The target is a bacterial PqqD family protein, with this sequence: MYRKNPRVLETDLAHELILLDPGTGEMFSLNETGRRVWRALPADSAIALARELEAALEVDLETAERDVRALLHRLRASDLIQAE

The binder is a 125-residue nanobody, starting from this sequence: EVQLVESGGGVVQPGGSLRLSCAASGFTVSESVTYWYRQAAGIERELIASIFILGIKMYVDSVKGRFTISRDNSENTMYLQMNSLRAEDTGLYYCAKAKITGITSTIVRYTPAYWGQGTLVTVSS

Predicted complex (target, then binder):
């Protein structure tokens, strides 16, 4: 299960999402795909998120799962999400 | 070479106002992610406000509604307008600039990397 770290601040723009970790000062700019994944949290698994992207963006599931796993790895490494 | 020089600190009474300046060289403030931090004695620096490349401003809760970050692109200078000052706002105020530390197809990461020497703000009666 993946969920947002509650300390993270968010600001929406037209085509991207800005995240700020006030503890580190790190900022992150997420494109539209990344924003959809972030907004779908909490999620049970990477495949659950990939199926949401497949339905929303007309991408094949294999590509969606690869992209979701890469993004979740980056978000977790930066302490923006928690995984159980 | 990136440099940031803060000015405008001083002594002010509770409820007062102060405007800090951050003169930048070696980069363009309007094309950068920049920050104001503060540091009280014996405590680590804390982020208080930031401005993203397209002018998007983010504030921590403790200063929201009282402080305003801004910039003047013709002077390549960032500002912090501080209103309704409280004793707990006393500290050394730093401006900072990020660098990009990661790029993927979905996310860009900006990390604070360059710092000024700070300007002292004292709020006391």
């Amino acid at each position: 299960m993946y969920r947002k770290n509650p300390r993270v601040l968010e600001t929406d723009l037209a085509h991207e999402l800005i995240l700020l970790d006030p503890g580190t000062g790190e900022m992150f700019s997420l494109n539209e795909t990344g924003r959809r994944v972030w907004r779908a949290l909490p999620a049970d698994s990477a495949i659950a998120l990939a199926r949401e992207l497949e339905a929303a963006l007309e991408v094949d599931l294999e590509t969606a799962e690869r992209d979701v796993r890469a993004l979740l790895h980056r978000l977790r490494a930066s302490d923006l999400i928690q995984a159980e | 070479e990136v440099q940031l020089v803060e000015s405008g600190g001083g002594v002010v009474q509770p409820g007062g106002s102060l405007r800090l300046s951050c003169a930048a060289s070696g980069f363009t403030v309007s094309e950068s992610v920049t920050y104001w931090y503060r540091q009280a004695a014996g405590i680590e620096r804390e982020l208080i406000a930031s401005i993203f490349i397209l002018g998007i401003k983010m504030y921590v809760d403790s200063v929201k509604g009282r402080f305003t970050i801004s910039r003047d692109n013709s002077e390549n200078t960032m500002y912090l307008q501080m209103n309704s000052l409280r004793a707990e706002d006393t500290g050394l105020y730093y401006c900072a600039k990020a660098k990009i530390t990661g790029i993927t197809s979905t996310i860009v990461r900006y990390t604070p990397a360059y710092w000024g020497q700070g300007t002292l703000v004292t709020v006391s009666s």

The site lies across the target's strands and the edges of neighboring helices. The nanobody's CDR3 loop runs alongside target residues M27 to N31, forming backbone hydrogen bonds and resting against F28, L30 and L71. CDR2 covers a largely hydrophobic patch that includes the target's L9, L13, I18 and L20. CDR1 meets the target at G25 and M27, and the framework meets it at L20 and P22. Residues are numbered sequentially along each chain, not by an antibody scheme.

All structures and binding effects here come from computation, with none measured in the lab. Each candidate makes one change to the template, meaning the best design so far.

## Candidate 1: F52M

F52, in the binder's CDR2, lies against the target's I18 and M27. Swapping it for methionine leaves computed binding about level, so the template stays. M52 touches the same residues, suggesting that a flexible hydrophobic chain can stand in for the ring.

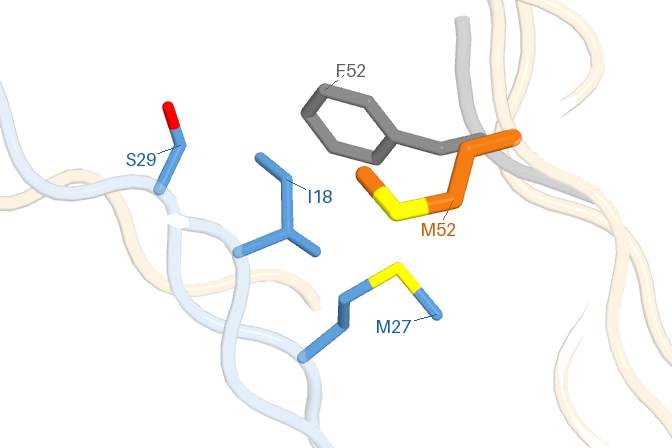
F52M, with the old side chain in gray, the new one in orange, and target residues I18, M27 and S29 in blue. The close-ups each come from a single predicted structure, whose polar contacts are dashed; the text counts only contacts that most of the models share.

## Candidate 2: P112N

Asparagine replaces P112, a CDR3 proline that rests on the target's G25 and E26. The result is a large predicted loss, and the binder can no longer be placed reliably. Proline restricts the backbone, so it may hold the loop in a shape that suits the site.

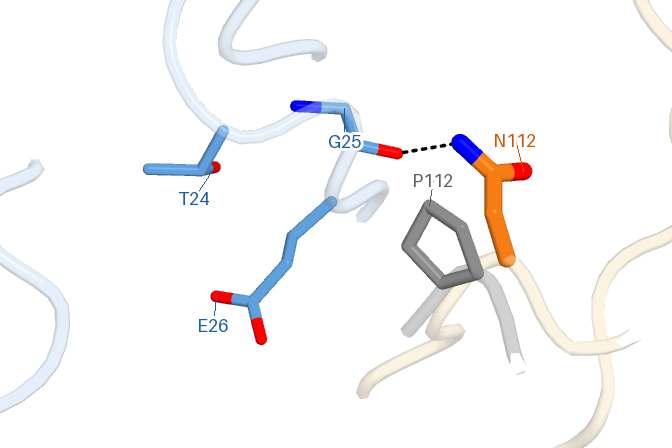
P112N beside target residues T24, G25 and E26.

## Candidate 3: V108N

V108 in CDR3 forms a backbone-to-backbone hydrogen bond with the target's S29. With asparagine here, the candidate roughly ties with the template and is not kept. The bond persists, probably because it does not involve the side chain.

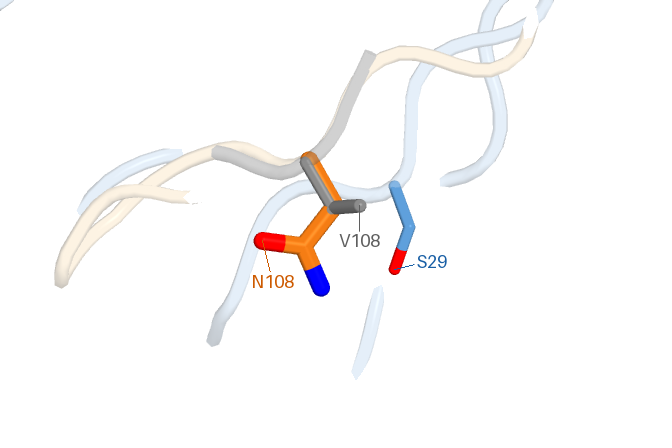
V108N next to target residue S29.

## Candidate 4: Y110M

The binder's Y110, also in CDR3, pairs its backbone with the target's M27 and packs against that residue. Changing it to methionine is expected to hurt, and the bound arrangement becomes uncertain. Methionine could make the same backbone bond, so the loss likely reflects the missing tyrosine ring.

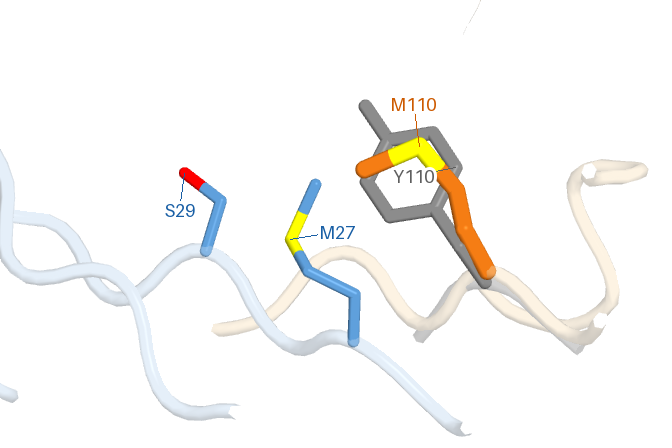
Y110M with target residues M27 and S29.

## Candidate 5: L54S

L54 in CDR2 only grazes the target's E16. The serine version outperforms the template in silico and takes its place. S54 makes glancing contact with the target's L13, which does little to explain the gain. A small polar residue may simply suit the rim of the interface better.

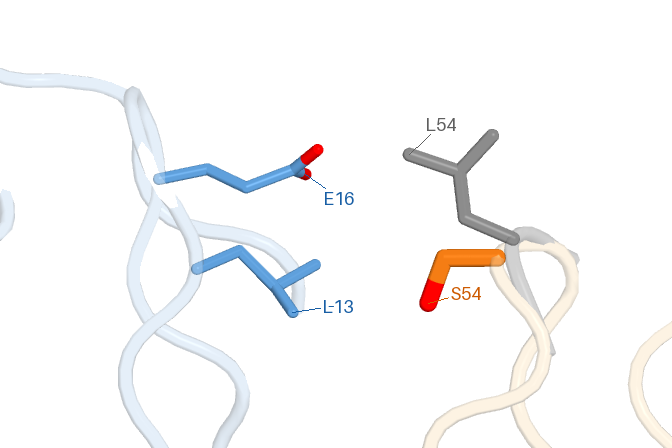
L54S near target residues L13 and E16.

## Candidate 6: P112G

Glycine now replaces the CDR3 proline that sits by the target's G25 and E26. Computed binding goes down sharply, with no dependable pose to inspect. Both glycine and asparagine free the backbone and remove the ring, supporting the idea that proline's rigidity or shape matters.

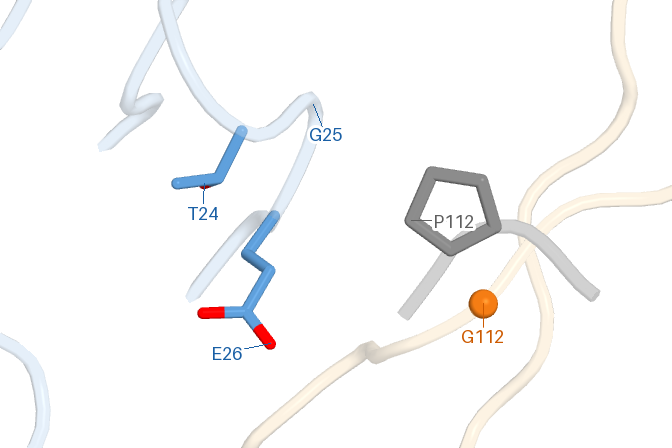
P112G beside target residues T24, G25 and E26.

## Candidate 7: Y35R

In CDR1, Y35 leans on the target's G25 and hydrogen bonds to its backbone. The arginine candidate is far inferior by the score, and its position on the target is unresolved. A flexible, charged chain probably cannot reproduce the flat ring and well-placed hydroxyl.

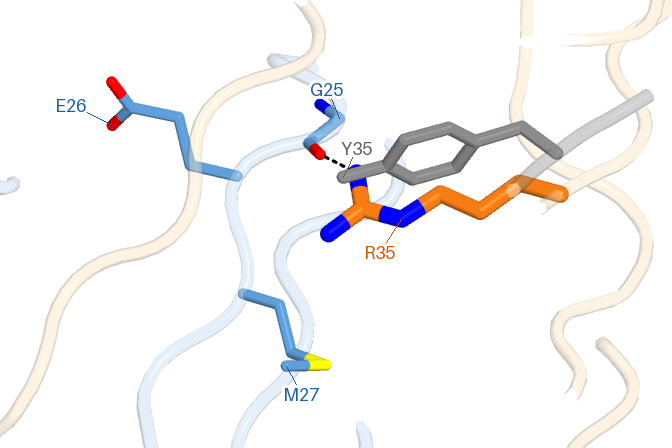
Y35R with target residues G25, E26 and M27.

## Candidate 8: S50D

S50 in CDR2 lightly brushes the target's L20 and M27. Putting aspartate there brings a large predicted loss, and no convincing complex emerges. The likely cost is forcing a charged group, which prefers water, against hydrophobic side chains.

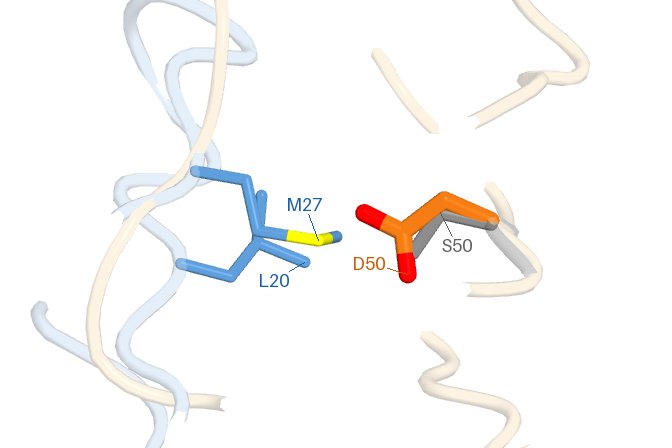
S50D, laid onto the template's pose, with target residues L20 and M27.

## Candidate 9: F52S

In the current template, CDR2's F52 touches the target's L13, I18, M27 and S29. When it becomes serine, computed binding goes up, and F52S joins L54S in the template.

S52 retains contact with I18 and M27. The binder's I56 and M58 both reach the target's I18, while M58 leaves T11. Removing bulk may let these neighbors settle onto the hydrophobic patch, which would also explain why the still bulky methionine makes no difference.

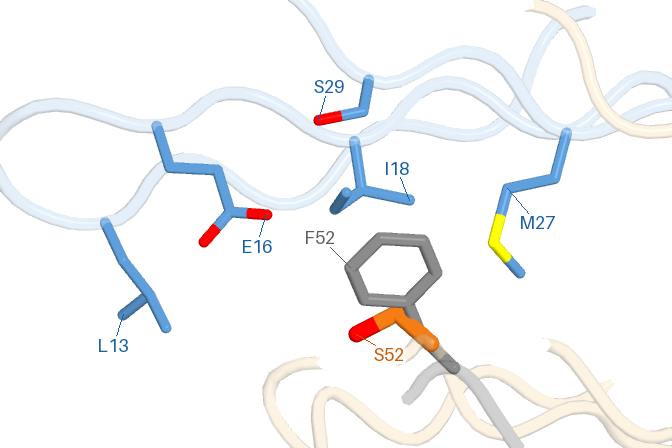
F52S among target residues L13, E16, I18, M27 and S29.

## Candidate 10: V33I

V33 in CDR1 sits against the target's M27, and isoleucine enlarges it by one carbon. This candidate underperforms in silico. I33 still meets M27, but the binder's S52 loses the target's I18 and M27, and I56 also comes away from I18. The extra volume seems to prop CDR2 off the surface.

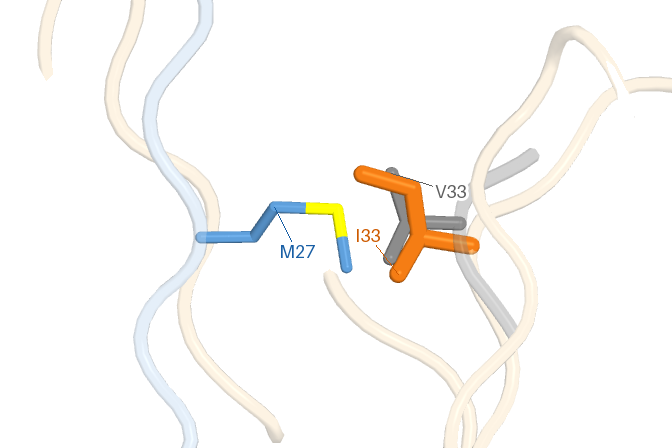
V33I next to target residue M27.

## Candidate 11: M58G

The binder's M58, in CDR2, stretches across the target's L9, E10, I18 and L20. Cutting it back to glycine gives a predicted loss. G58 makes no lasting contact with the target, so the missing packing is the likely cause.

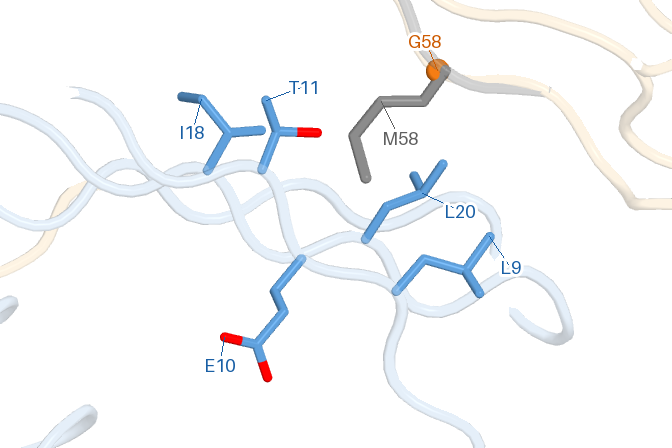
M58G with target residues L9, E10, T11, I18 and L20.

## Candidate 12: V108I

Isoleucine replaces the CDR3 valine whose backbone pairs with the target's S29. The change is expected to be neutral, and valine stays. As with asparagine, the hydrogen bond survives, suggesting that the side chain matters little.

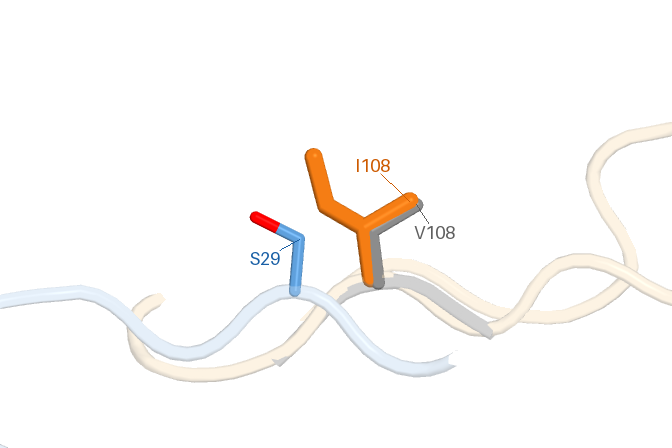
V108I next to target residue S29.

## Candidate 13: M58R

This change puts arginine in place of the CDR2 methionine covering the target's L9, E10, I18 and L20. Computed binding falls steeply. R58 keeps only L9 and L20, and the binder's S52 and I56 both lose the target's I18, although P112 regains its starting contact with the target's E26.

Glycine merely leaves this patch uncovered. Arginine probably does more harm by bringing a charge onto it, and the nearby acidic E10 offers no apparent compensation.

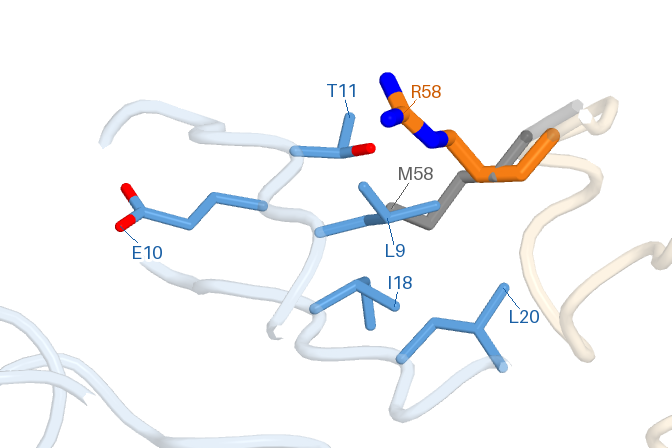
M58R with target residues L9, E10, T11, I18 and L20.

## Candidate 14: I103R

I103 in CDR3 has no consistent contact with the target. With arginine in its place, the candidate is superior by the score and becomes the template.

R103 has no consistent contact either, but the binder's P112 again rests on the target's E26. That contact also appears with M58R, so it is not a sufficient explanation. Arginine may suit an exposed position better or influence the loop's shape.

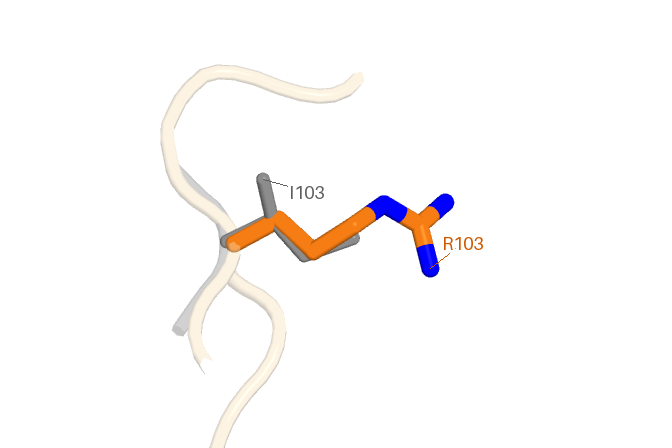
I103R, with no target residue close enough to be drawn.

## Candidate 15: I107L

CDR3's I107 nestles against the target's F28, L30 and L71. Its isomer leucine performs about equally in silico and is not carried forward. L107 keeps F28 and L30 but misses L71, which suggests that hydrophobic character counts for more here than exact branching.

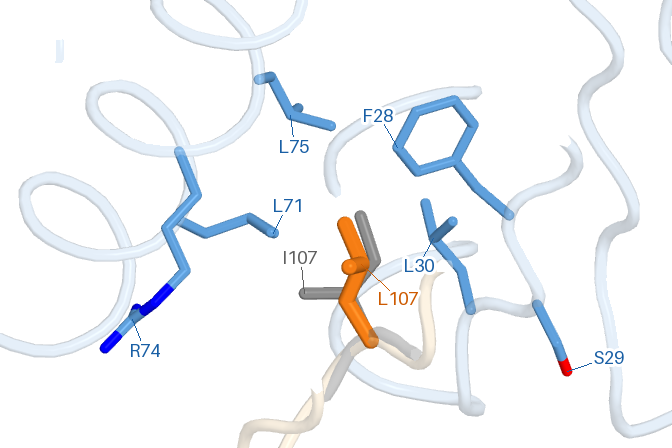
I107L among target residues F28, S29, L30, L71, R74 and L75.

## Candidate 16: S50R

Arginine replaces the CDR2 serine that skims the target's L20 and M27. The change is expected to hurt badly, and it leaves no trustworthy pose. With both charge signs faring so poorly, the position probably has little room for a larger, charged side chain.

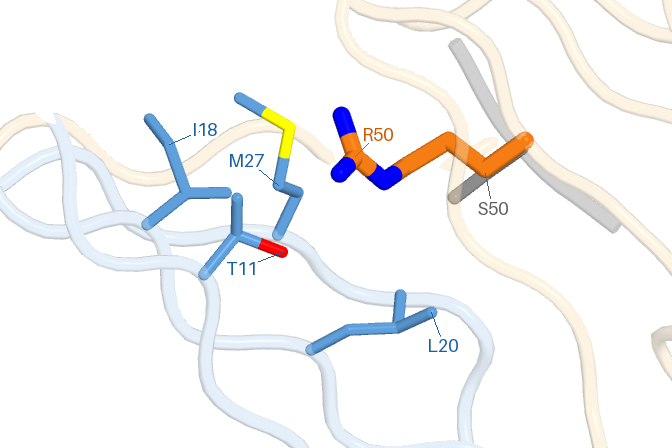
S50R with target residues T11, I18, L20 and M27.

## Candidate 17: T111R

T111 in CDR3 touches the target's E26 and hydrogen bonds to it. With arginine here, computed binding goes down. R111 still touches E26, but the hydrogen bond disappears, as does the binder's P112 contact with E26. A short, well-aimed hydroxyl appears to serve better than a long side chain of complementary charge.

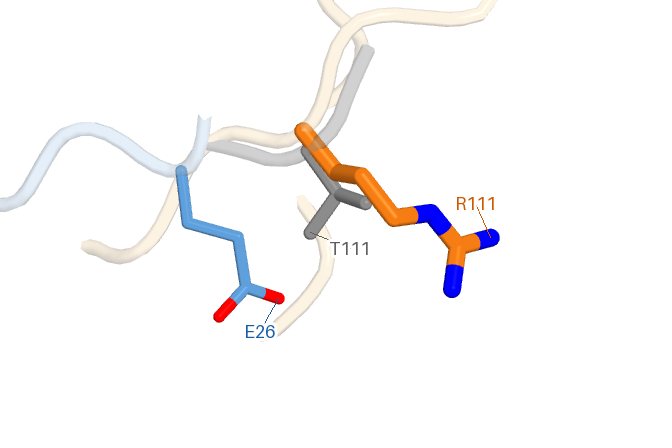
T111R next to target residue E26.

## Candidate 18: V108I

V108, bonded through its backbone to the target's S29, again becomes isoleucine, now in a CDR3 that carries R103. Predicted binding is essentially unchanged, and the template stands. The backbone bond remains, so the position appears just as tolerant in this setting.

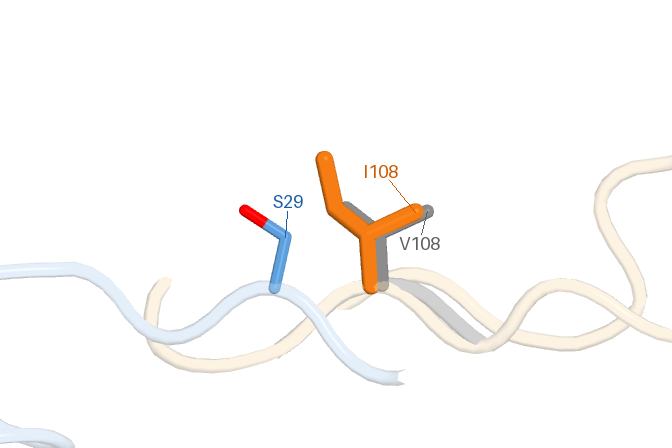
V108I with target residue S29.

## What the target wants

The best design is candidate 14, which combines L54S, F52S and I103R. It is far superior to the start by the score, and its interface is predicted with confidence.

Its sequence is: EVQLVESGGGVVQPGGSLRLSCAASGFTVSESVTYWYRQAAGIERELIASISISGIKMYVDSVKGRFTISRDNSENTMYLQMNSLRAEDTGLYYCAKAKITGRTSTIVRYTPAYWGQGTLVTVSS

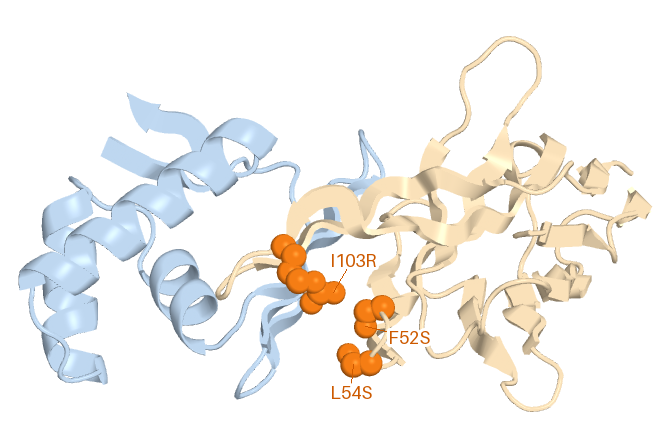
The whole final complex, with the target in pale blue, the binder in pale orange, and the side chains changed by F52S, L54S and I103R as orange spheres.

The predictions favor a CDR3 whose backbone at positions 106, 108 and 110 pairs with the target's N31, S29 and M27. Within that loop they favor tyrosine at 110, threonine at 111 to bond with the target's E26, and proline at 112. Position 107 takes either isoleucine or leucine against the target's F28 and L30, while 108 accepts valine, isoleucine or asparagine.

Elsewhere on the binder, they favor tyrosine at 35 against the target's G25 and methionine at 58 across the target's L9, I18 and L20. Compact residues do best nearby, with valine at 33 and serine at 50 and 52. Where contact is slight or absent, serine at 54 and arginine at 103 are preferred to the original hydrophobic residues.

The changes they warn against are charge at binder positions 35, 50 and 58, extra bulk at 33, a long side chain at 111, and loss of the side chain at 58 or the rings at 110 and 112.